# Mutating a minibinder against a cyanovirin-N domain-containing protein

The target was a cyanovirin-N domain-containing protein from leotiomyceta.

Target sequence: MHFSTPISLSILLPLLATTASAASCTIDGSAAAYHWEVRASGVYGISGWCGGLWDNLNRWGGLCNPSYPYCNGQDGEMVWRFTTSVGCMRGHVESVWWEATKNEFGAITCVDAPEKKNKREEFKA

Starting binder sequence: QNFDLRAMGVTTPSPQLQRSARELAAPARSGALTEDELFDHFDFIFPEVEDPEAGFREFMRQVRQ

The predicted pose of the binder on its target:
Amino acid sequence: MHFSTPISLSILLPLLATTASAASCTIDGSAAAYHWEVRASGVYGISGWCGGLWDNLNRWGGLCNPSYPYCNGQDGEMVWRFTTSVGCMRGHVESVWWEATKNEFGAITCVDAPEKKNKREEFKA
Amino acid sequence: QNFDLRAMGVTTPSPQLQRSARELAAPARSGALTEDELFDHFDFIFPEVEDPEAGFREFMRQVRQ
């Protein structure tokens, strides 16, 4: 009985389509800095992916030196956060993601984070 | 040197967050960032803190020790 073999090839094609990632990138800017947050689903072996992301970001070291680096997650949900000067551009972070992930989670397009103006503009210590 | 992250409202302390607190403490001590800029960084660094104003005040209290 060989009915499962042809179906297995068909199932493989849908499985490849289901690996499309829900990766997102937001930028939250201040006058002197950009705060970057990338989130991705379906990421396993997160520490290895984090290492590659940092290695690739460091190749832009003159422009994208990260402060407050964070890369962690659980249950397939990875969070990659860091702060840079304003010299680090969307194209740098998007290219780092592409190079580091090898398209396993799709490309990202970095967009401005929703405004949190009430907290920041009203805070005075 | 080591921050009491739980006192700041961090529910899941980690070596990464401890390092980030130490990194933010440097410009807090030197005056290289204004208090508004420090708060903006704090709120980003510690997004799990439910009351970032209170957490930031505690952070600054620990920095000043």

All structures and outcomes here were predicted by a model, not measured, and real binding may differ.

## Step 1: D43E

The first mutation, D43E in the binder's second helix, decreased predicted affinity. D43 had formed a salt bridge with target K119, whereas the glutamate variant could not be placed reliably on the target. Both side chains are negatively charged, so the extra length and flexibility of glutamate may have been the difficulty. The starting design was kept.

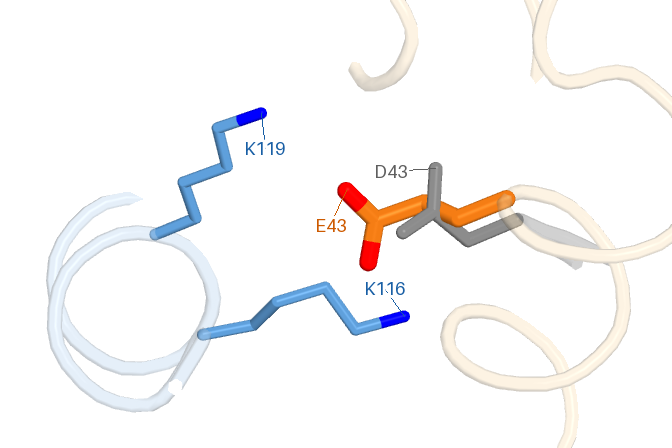
D43E is shown with the old side chain in gray, the new one in orange, and target K116 and K119 in blue. These views use one predicted model apiece and draw its polar contacts as dashes; only those that persist from model to model count as bonds in the text.

## Step 2: E53N

With E53N, in the third helix, predicted affinity increased. The glutamate had rested against target F123. Asparagine instead hydrogen-bonded to the backbone of target K119 and E121 and lay against R120 and E121. Its amide can both donate and accept hydrogen bonds, which probably suited this stretch of backbone. Binder E35 also gained a salt bridge with target R120, and binder F39 met target N118. This became the best design so far.

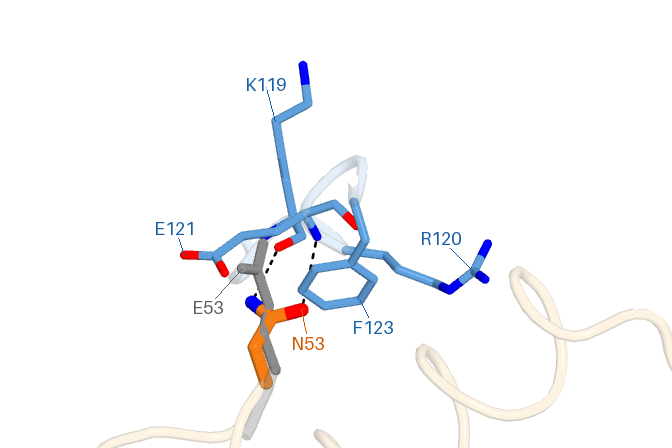
E53N is shown beside target K119, R120, E121 and F123.

## Step 3: E23K

Reversing a charge in the first helix with E23K decreased predicted affinity. Lysine still leaned on target Y68, but it exchanged the glutamate's hydrogen bond to the Y68 backbone for one to target S67. Binder Q16 also lost its contacts with target Y70 and C71. Gains elsewhere, including a salt bridge from binder D43 to target K119, apparently did not compensate, and E23 stayed.

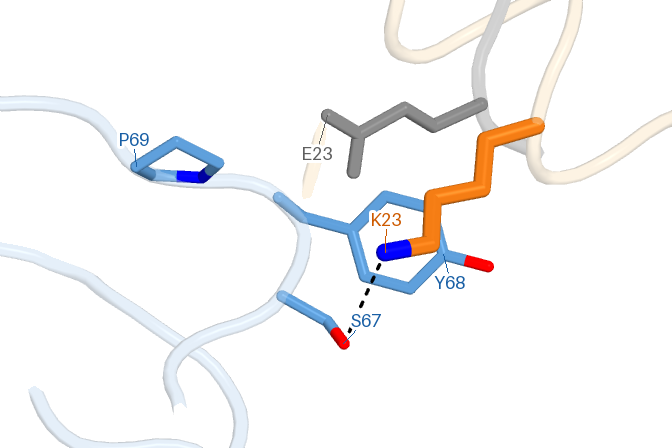
E23K appears with target S67, Y68 and P69.

## Step 4: S20K

S20K, a turn earlier on the same helix, caused a large decrease in predicted affinity. The small serine had sat against target Y68, and with lysine the model found no dependable arrangement of the complex. A long, charged side chain may not have fitted where the helix came so close to the tyrosine.

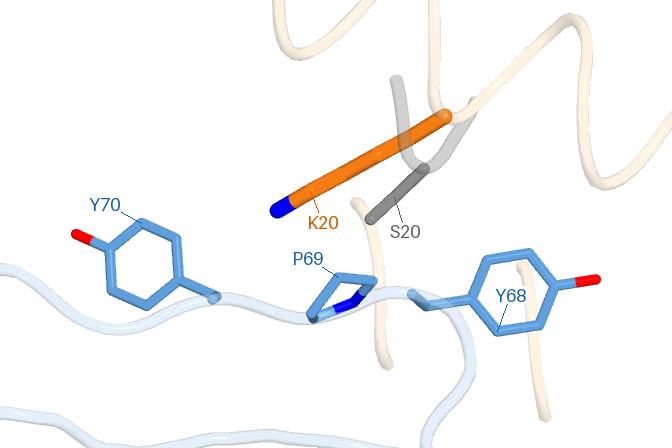
S20K is drawn alongside target Y68, P69 and Y70.

## Step 5: F56Y

F56Y added a hydroxyl to a ring in the third helix, and predicted affinity increased. In the best design so far, F56 only grazed target R120, and the tyrosine made no consistent contact with the target. Elsewhere, binder R19 came against target P69, while binder E35 lost its salt bridge with target R120. These contacts did not clearly explain the gain. F56Y was carried forward with E53N.

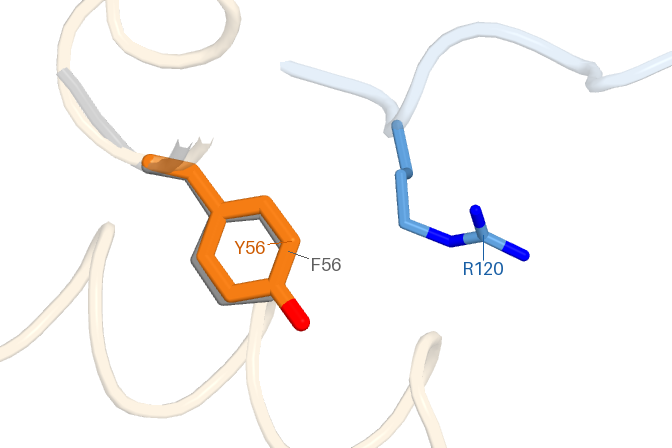
F56Y is shown with target R120.

## Step 6: F44V

After F44V, in the second helix, predicted affinity decreased sharply. The phenylalanine had nestled among target H35, W36, R81 and F82, and the valine variant had no reliable binding position. Valine is hydrophobic too, but it was probably too short to cover a patch whose aromatic and arginine residues suited a broad, flat ring.

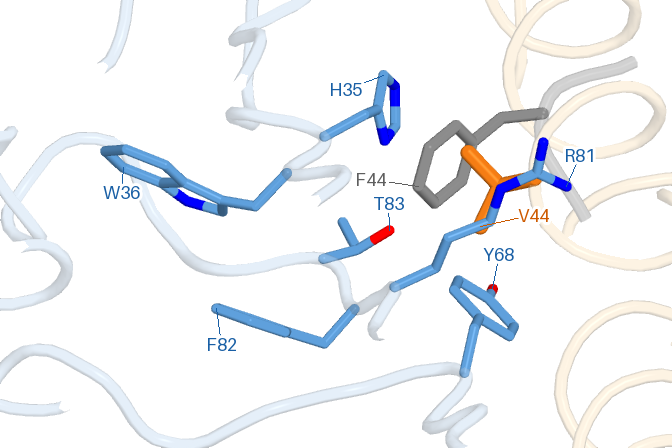
F44V appears among target H35, W36, Y68, R81, F82 and T83.

## Step 7: F39L

F39L, also in the second helix, greatly decreased predicted affinity. F39 had lain against target K119 and R120, but with leucine the model could not settle on how the proteins met. An aromatic face pairs well with long, positively charged side chains, and the smaller, nonaromatic leucine may have been unable to replace it.

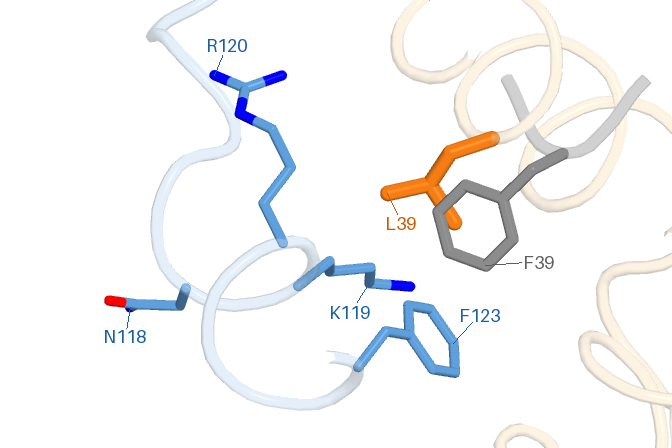
F39L is pictured with target N118, K119, R120 and F123.

## Step 8: L24F

Enlarging a first-helix side chain with L24F brought a steep decrease in predicted affinity. L24 had packed against target Y68, and the variant gave no trustworthy complex. Although two aromatic rings can interact favorably, the rigid phenylalanine perhaps did not match the space that leucine had filled.

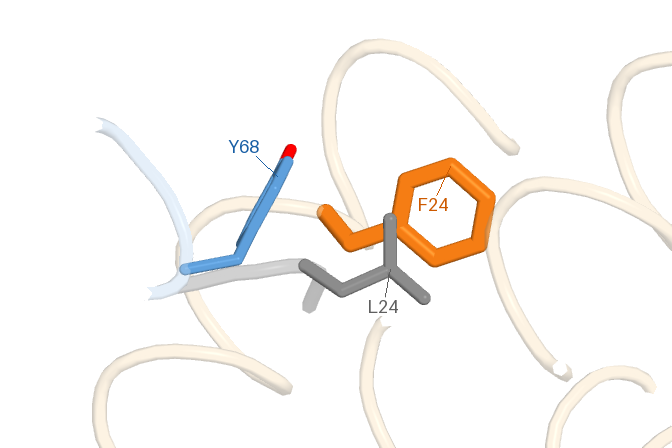
L24F is shown next to target Y68.

## Step 9: F44I

F44I put isoleucine in the second helix, and predicted affinity decreased by a wide margin. Where phenylalanine had contacted target H35, W36, R81 and F82, no interface could now be modelled with confidence. Isoleucine is larger than valine, yet both are branched next to the backbone and lack a ring. Together they suggested that hydrophobicity alone was insufficient here.

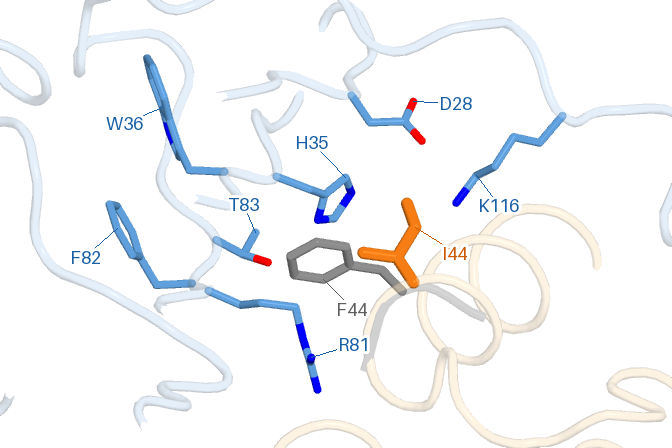
F44I is drawn with target D28, H35, W36, R81, F82, T83 and K116.

## Step 10: D43P

With D43P, in the second helix, predicted affinity decreased. In the best design so far, D43 touched target N118 and hydrogen-bonded to it; proline kept the touch but not the bond. Binder H41 replaced D40 as a hydrogen-bond partner of target H35, and binder E35 and Y56 gained contacts with target R120. The lost bond or proline's tendency to distort helices may have outweighed those gains.

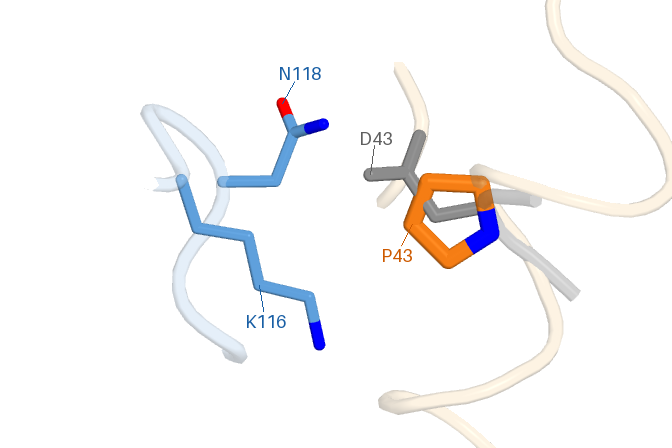
D43P appears beside target K116 and N118.

## Step 11: E23D

Shortening a first-helix acid with E23D decreased predicted affinity. Aspartate remained against target Y68 but made no hydrogen bond to its backbone. Binder R19 also left target P69, and binder R57 lost a salt bridge with target E121. Since the charge was unchanged, the result suggested that glutamate's reach mattered.

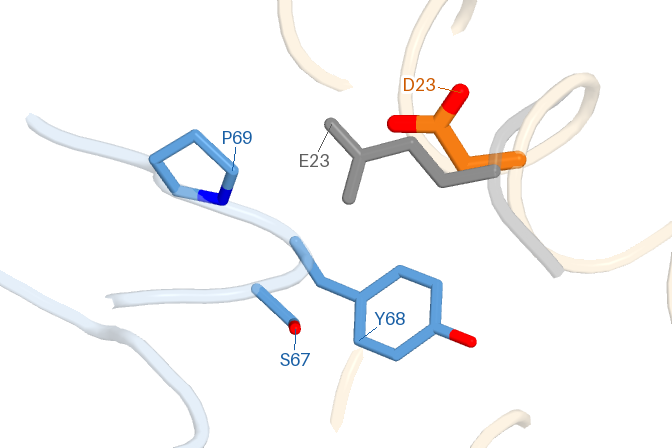
E23D is shown with target S67, Y68 and P69.

## Step 12: N53E

N53E restored the original third-helix residue, now alongside binder Y56, and predicted affinity decreased. The asparagine's hydrogen bonds to the backbone of target K119 and E121 gave way to packing and a backbone hydrogen bond at target F123. Binder F39 and Y56 also met F123, while binder D36 and D40 lost salt bridges with target R120 and K116, respectively. As in step 2, the arrangement supported by asparagine seemed preferable, and N53 was retained.

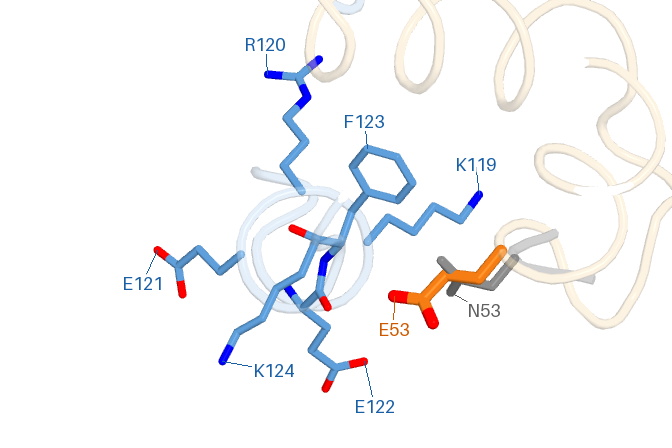
N53E is pictured with target K119, R120, E121, E122, F123 and K124.

## Step 13: F39D

F39D introduced an acid into the second helix and strongly decreased predicted affinity. Aspartate formed a salt bridge with target R120 but lacked the ring's contact with target K119. Meanwhile, binder D36 lost its own bridge to R120, and binder D43 lost contact with target N118. The new charge pair thus appeared merely to replace an existing one. Like F39L, this pointed to a need for the aromatic surface.

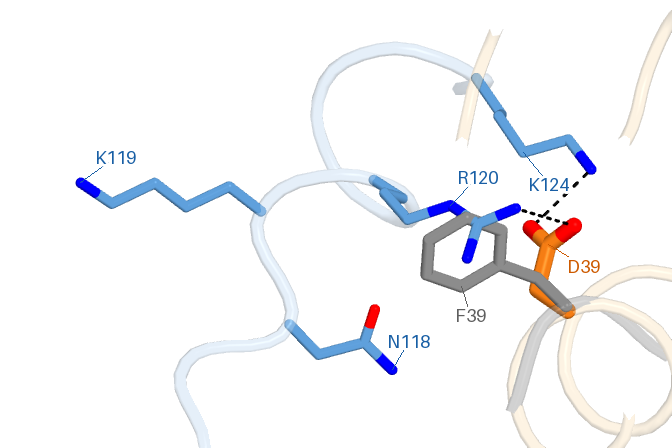
F39D is drawn near target N118, K119, R120 and K124.

## Step 14: E23K

E23K was tried on the design that now carried F56Y, and it again decreased predicted affinity. Lysine stayed against target Y68 but hydrogen-bonded to target S67 instead of the Y68 backbone. Binder Q16 switched its hydrogen bond from the backbone of target C71 to that of P69, and binder L17 and R19 left target Y70 and P69, respectively. The mutation seemed to disturb contacts along the first helix.

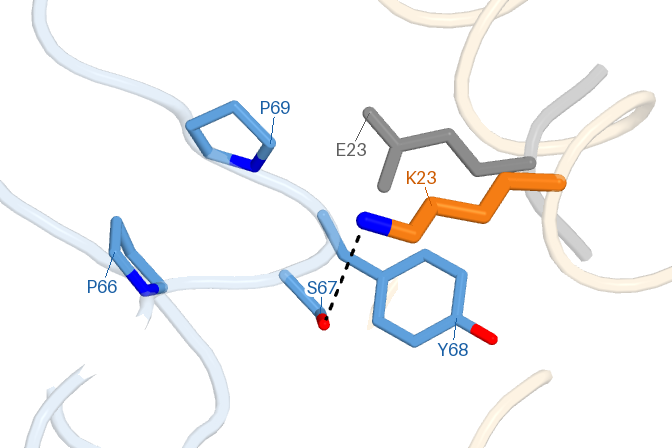
E23K appears with target P66, S67, Y68 and P69.

## Step 15: L24M

The first-helix mutation L24M produced a large decrease in predicted affinity. Leucine had rested on target Y68, whereas the methionine variant could not be positioned with any certainty. Methionine is similar in size but unbranched and more flexible, so leucine's particular shape probably mattered, as L24F had also suggested.

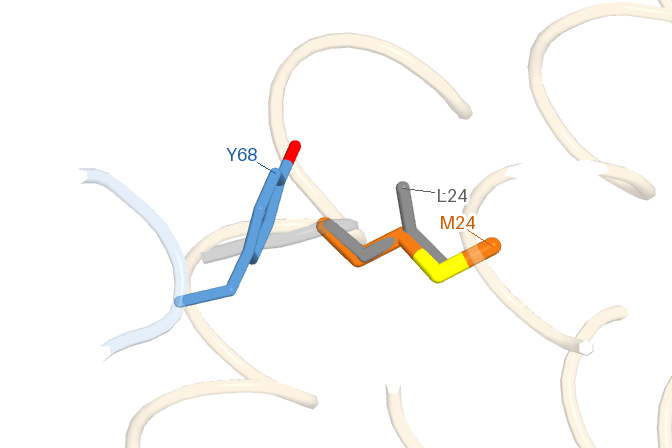
L24M is shown beside target Y68.

## Step 16: E23I

When E23I made this first-helix position nonpolar, predicted affinity decreased sharply. Isoleucine still touched target Y68, but its side chain could not hydrogen-bond to that residue's backbone. Binder H41 also lost contact with Y68, as did binder R19 with target P69 and binder N53 with target R120. Every replacement for E23 kept packing against the tyrosine and lost the backbone bond, making that bond a likely reason glutamate was favored.

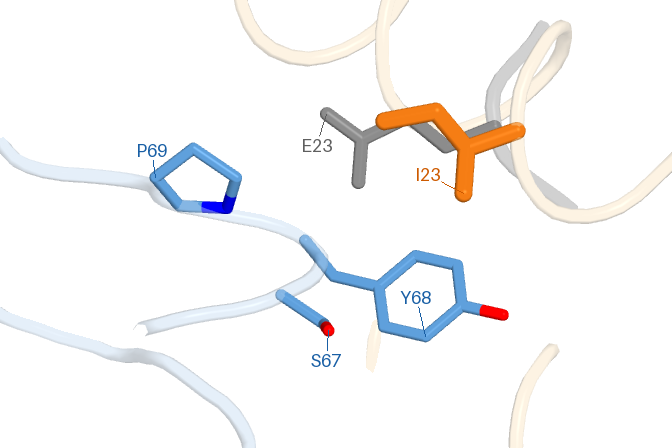
E23I is pictured with target S67, Y68 and P69.

## Step 17: S14D

S14D, in the loop before the first helix, greatly increased predicted affinity. Serine had only brushed target Y70, whereas aspartate hydrogen-bonded to target N72. A carboxylate is a good acceptor for an asparagine amide, and this bond may have secured the edge of the interface, even though binder R19 lost contact with target P69. Aspartate can also stabilize the start of a helix. S14D joined E53N/F56Y in the best design so far.

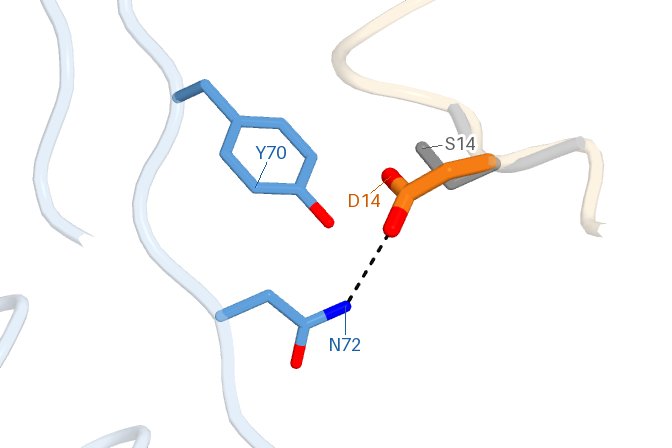
S14D is drawn with target Y70 and N72.

## Step 18: L24I

L24I exchanged a first-helix leucine for its isomer, and predicted affinity decreased. Both residues lay against target Y68, and the variant even gained contacts from binder D36 to target R120 and from binder D43 to target K116 and K119. The contacts therefore did not explain the decrease, though a preference for leucine's shape would fit all the replacements tried here. L24 was kept.

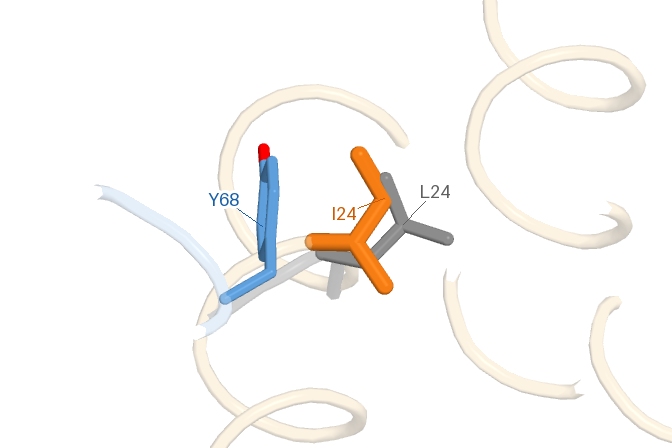
L24I appears next to target Y68.

## The final design and what the target wants

The best design overall came from step 17 and carried S14D/E53N/F56Y. Its interface was modelled with confidence, and its predicted affinity showed a large increase over the start.

Final binder sequence: QNFDLRAMGVTTPDPQLQRSARELAAPARSGALTEDELFDHFDFIFPEVEDPNAGYREFMRQVRQ

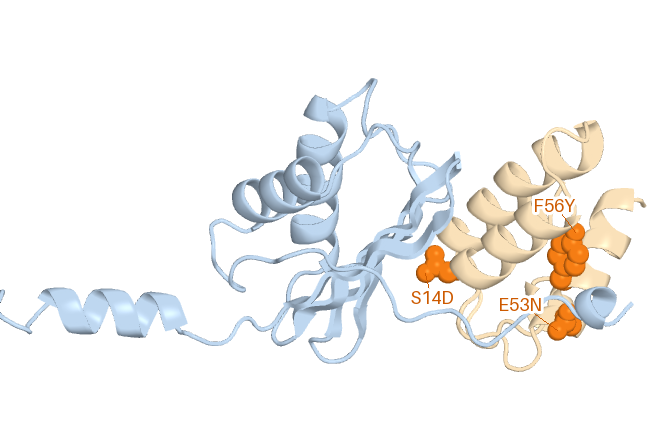
The whole final complex is shown with the target in pale blue, the binder in pale orange, and the side chains that differ from the start as orange spheres.

Along target Y68 to N72, the predictions favored a close-fitting helix with well-placed hydrogen bonds. Around target Y68, that meant a small serine at binder position 20, leucine at 24, and a glutamate at 23 long enough to reach the backbone. Binder Q16 and L17, which were never varied, covered target Y70, and aspartate at binder position 14 extended the interface to target N72.

In the second helix, the predictions favored aromatic rings: binder F44 against target H35, W36, R81 and F82, and binder F39 against target K119 and R120. In the third, they favored a neutral amide at 53, bonding to the backbone of target K119 and E121. Salt bridges from binder D36, D40 and R57 surrounded this region but were not tested directly. Binder D43 and Y56 were preferred over the alternatives tried, although neither made a steady contact in the final complex.

The predictions argued against lysine at binder position 20, proline or glutamate at 43, glutamate at 53, removing the rings at 39 and 44, and losing the backbone bond made by 23. Even conservative mutations such as E23D and L24I decreased predicted affinity, so matching charge or hydrophobicity appeared insufficient without also matching length and shape.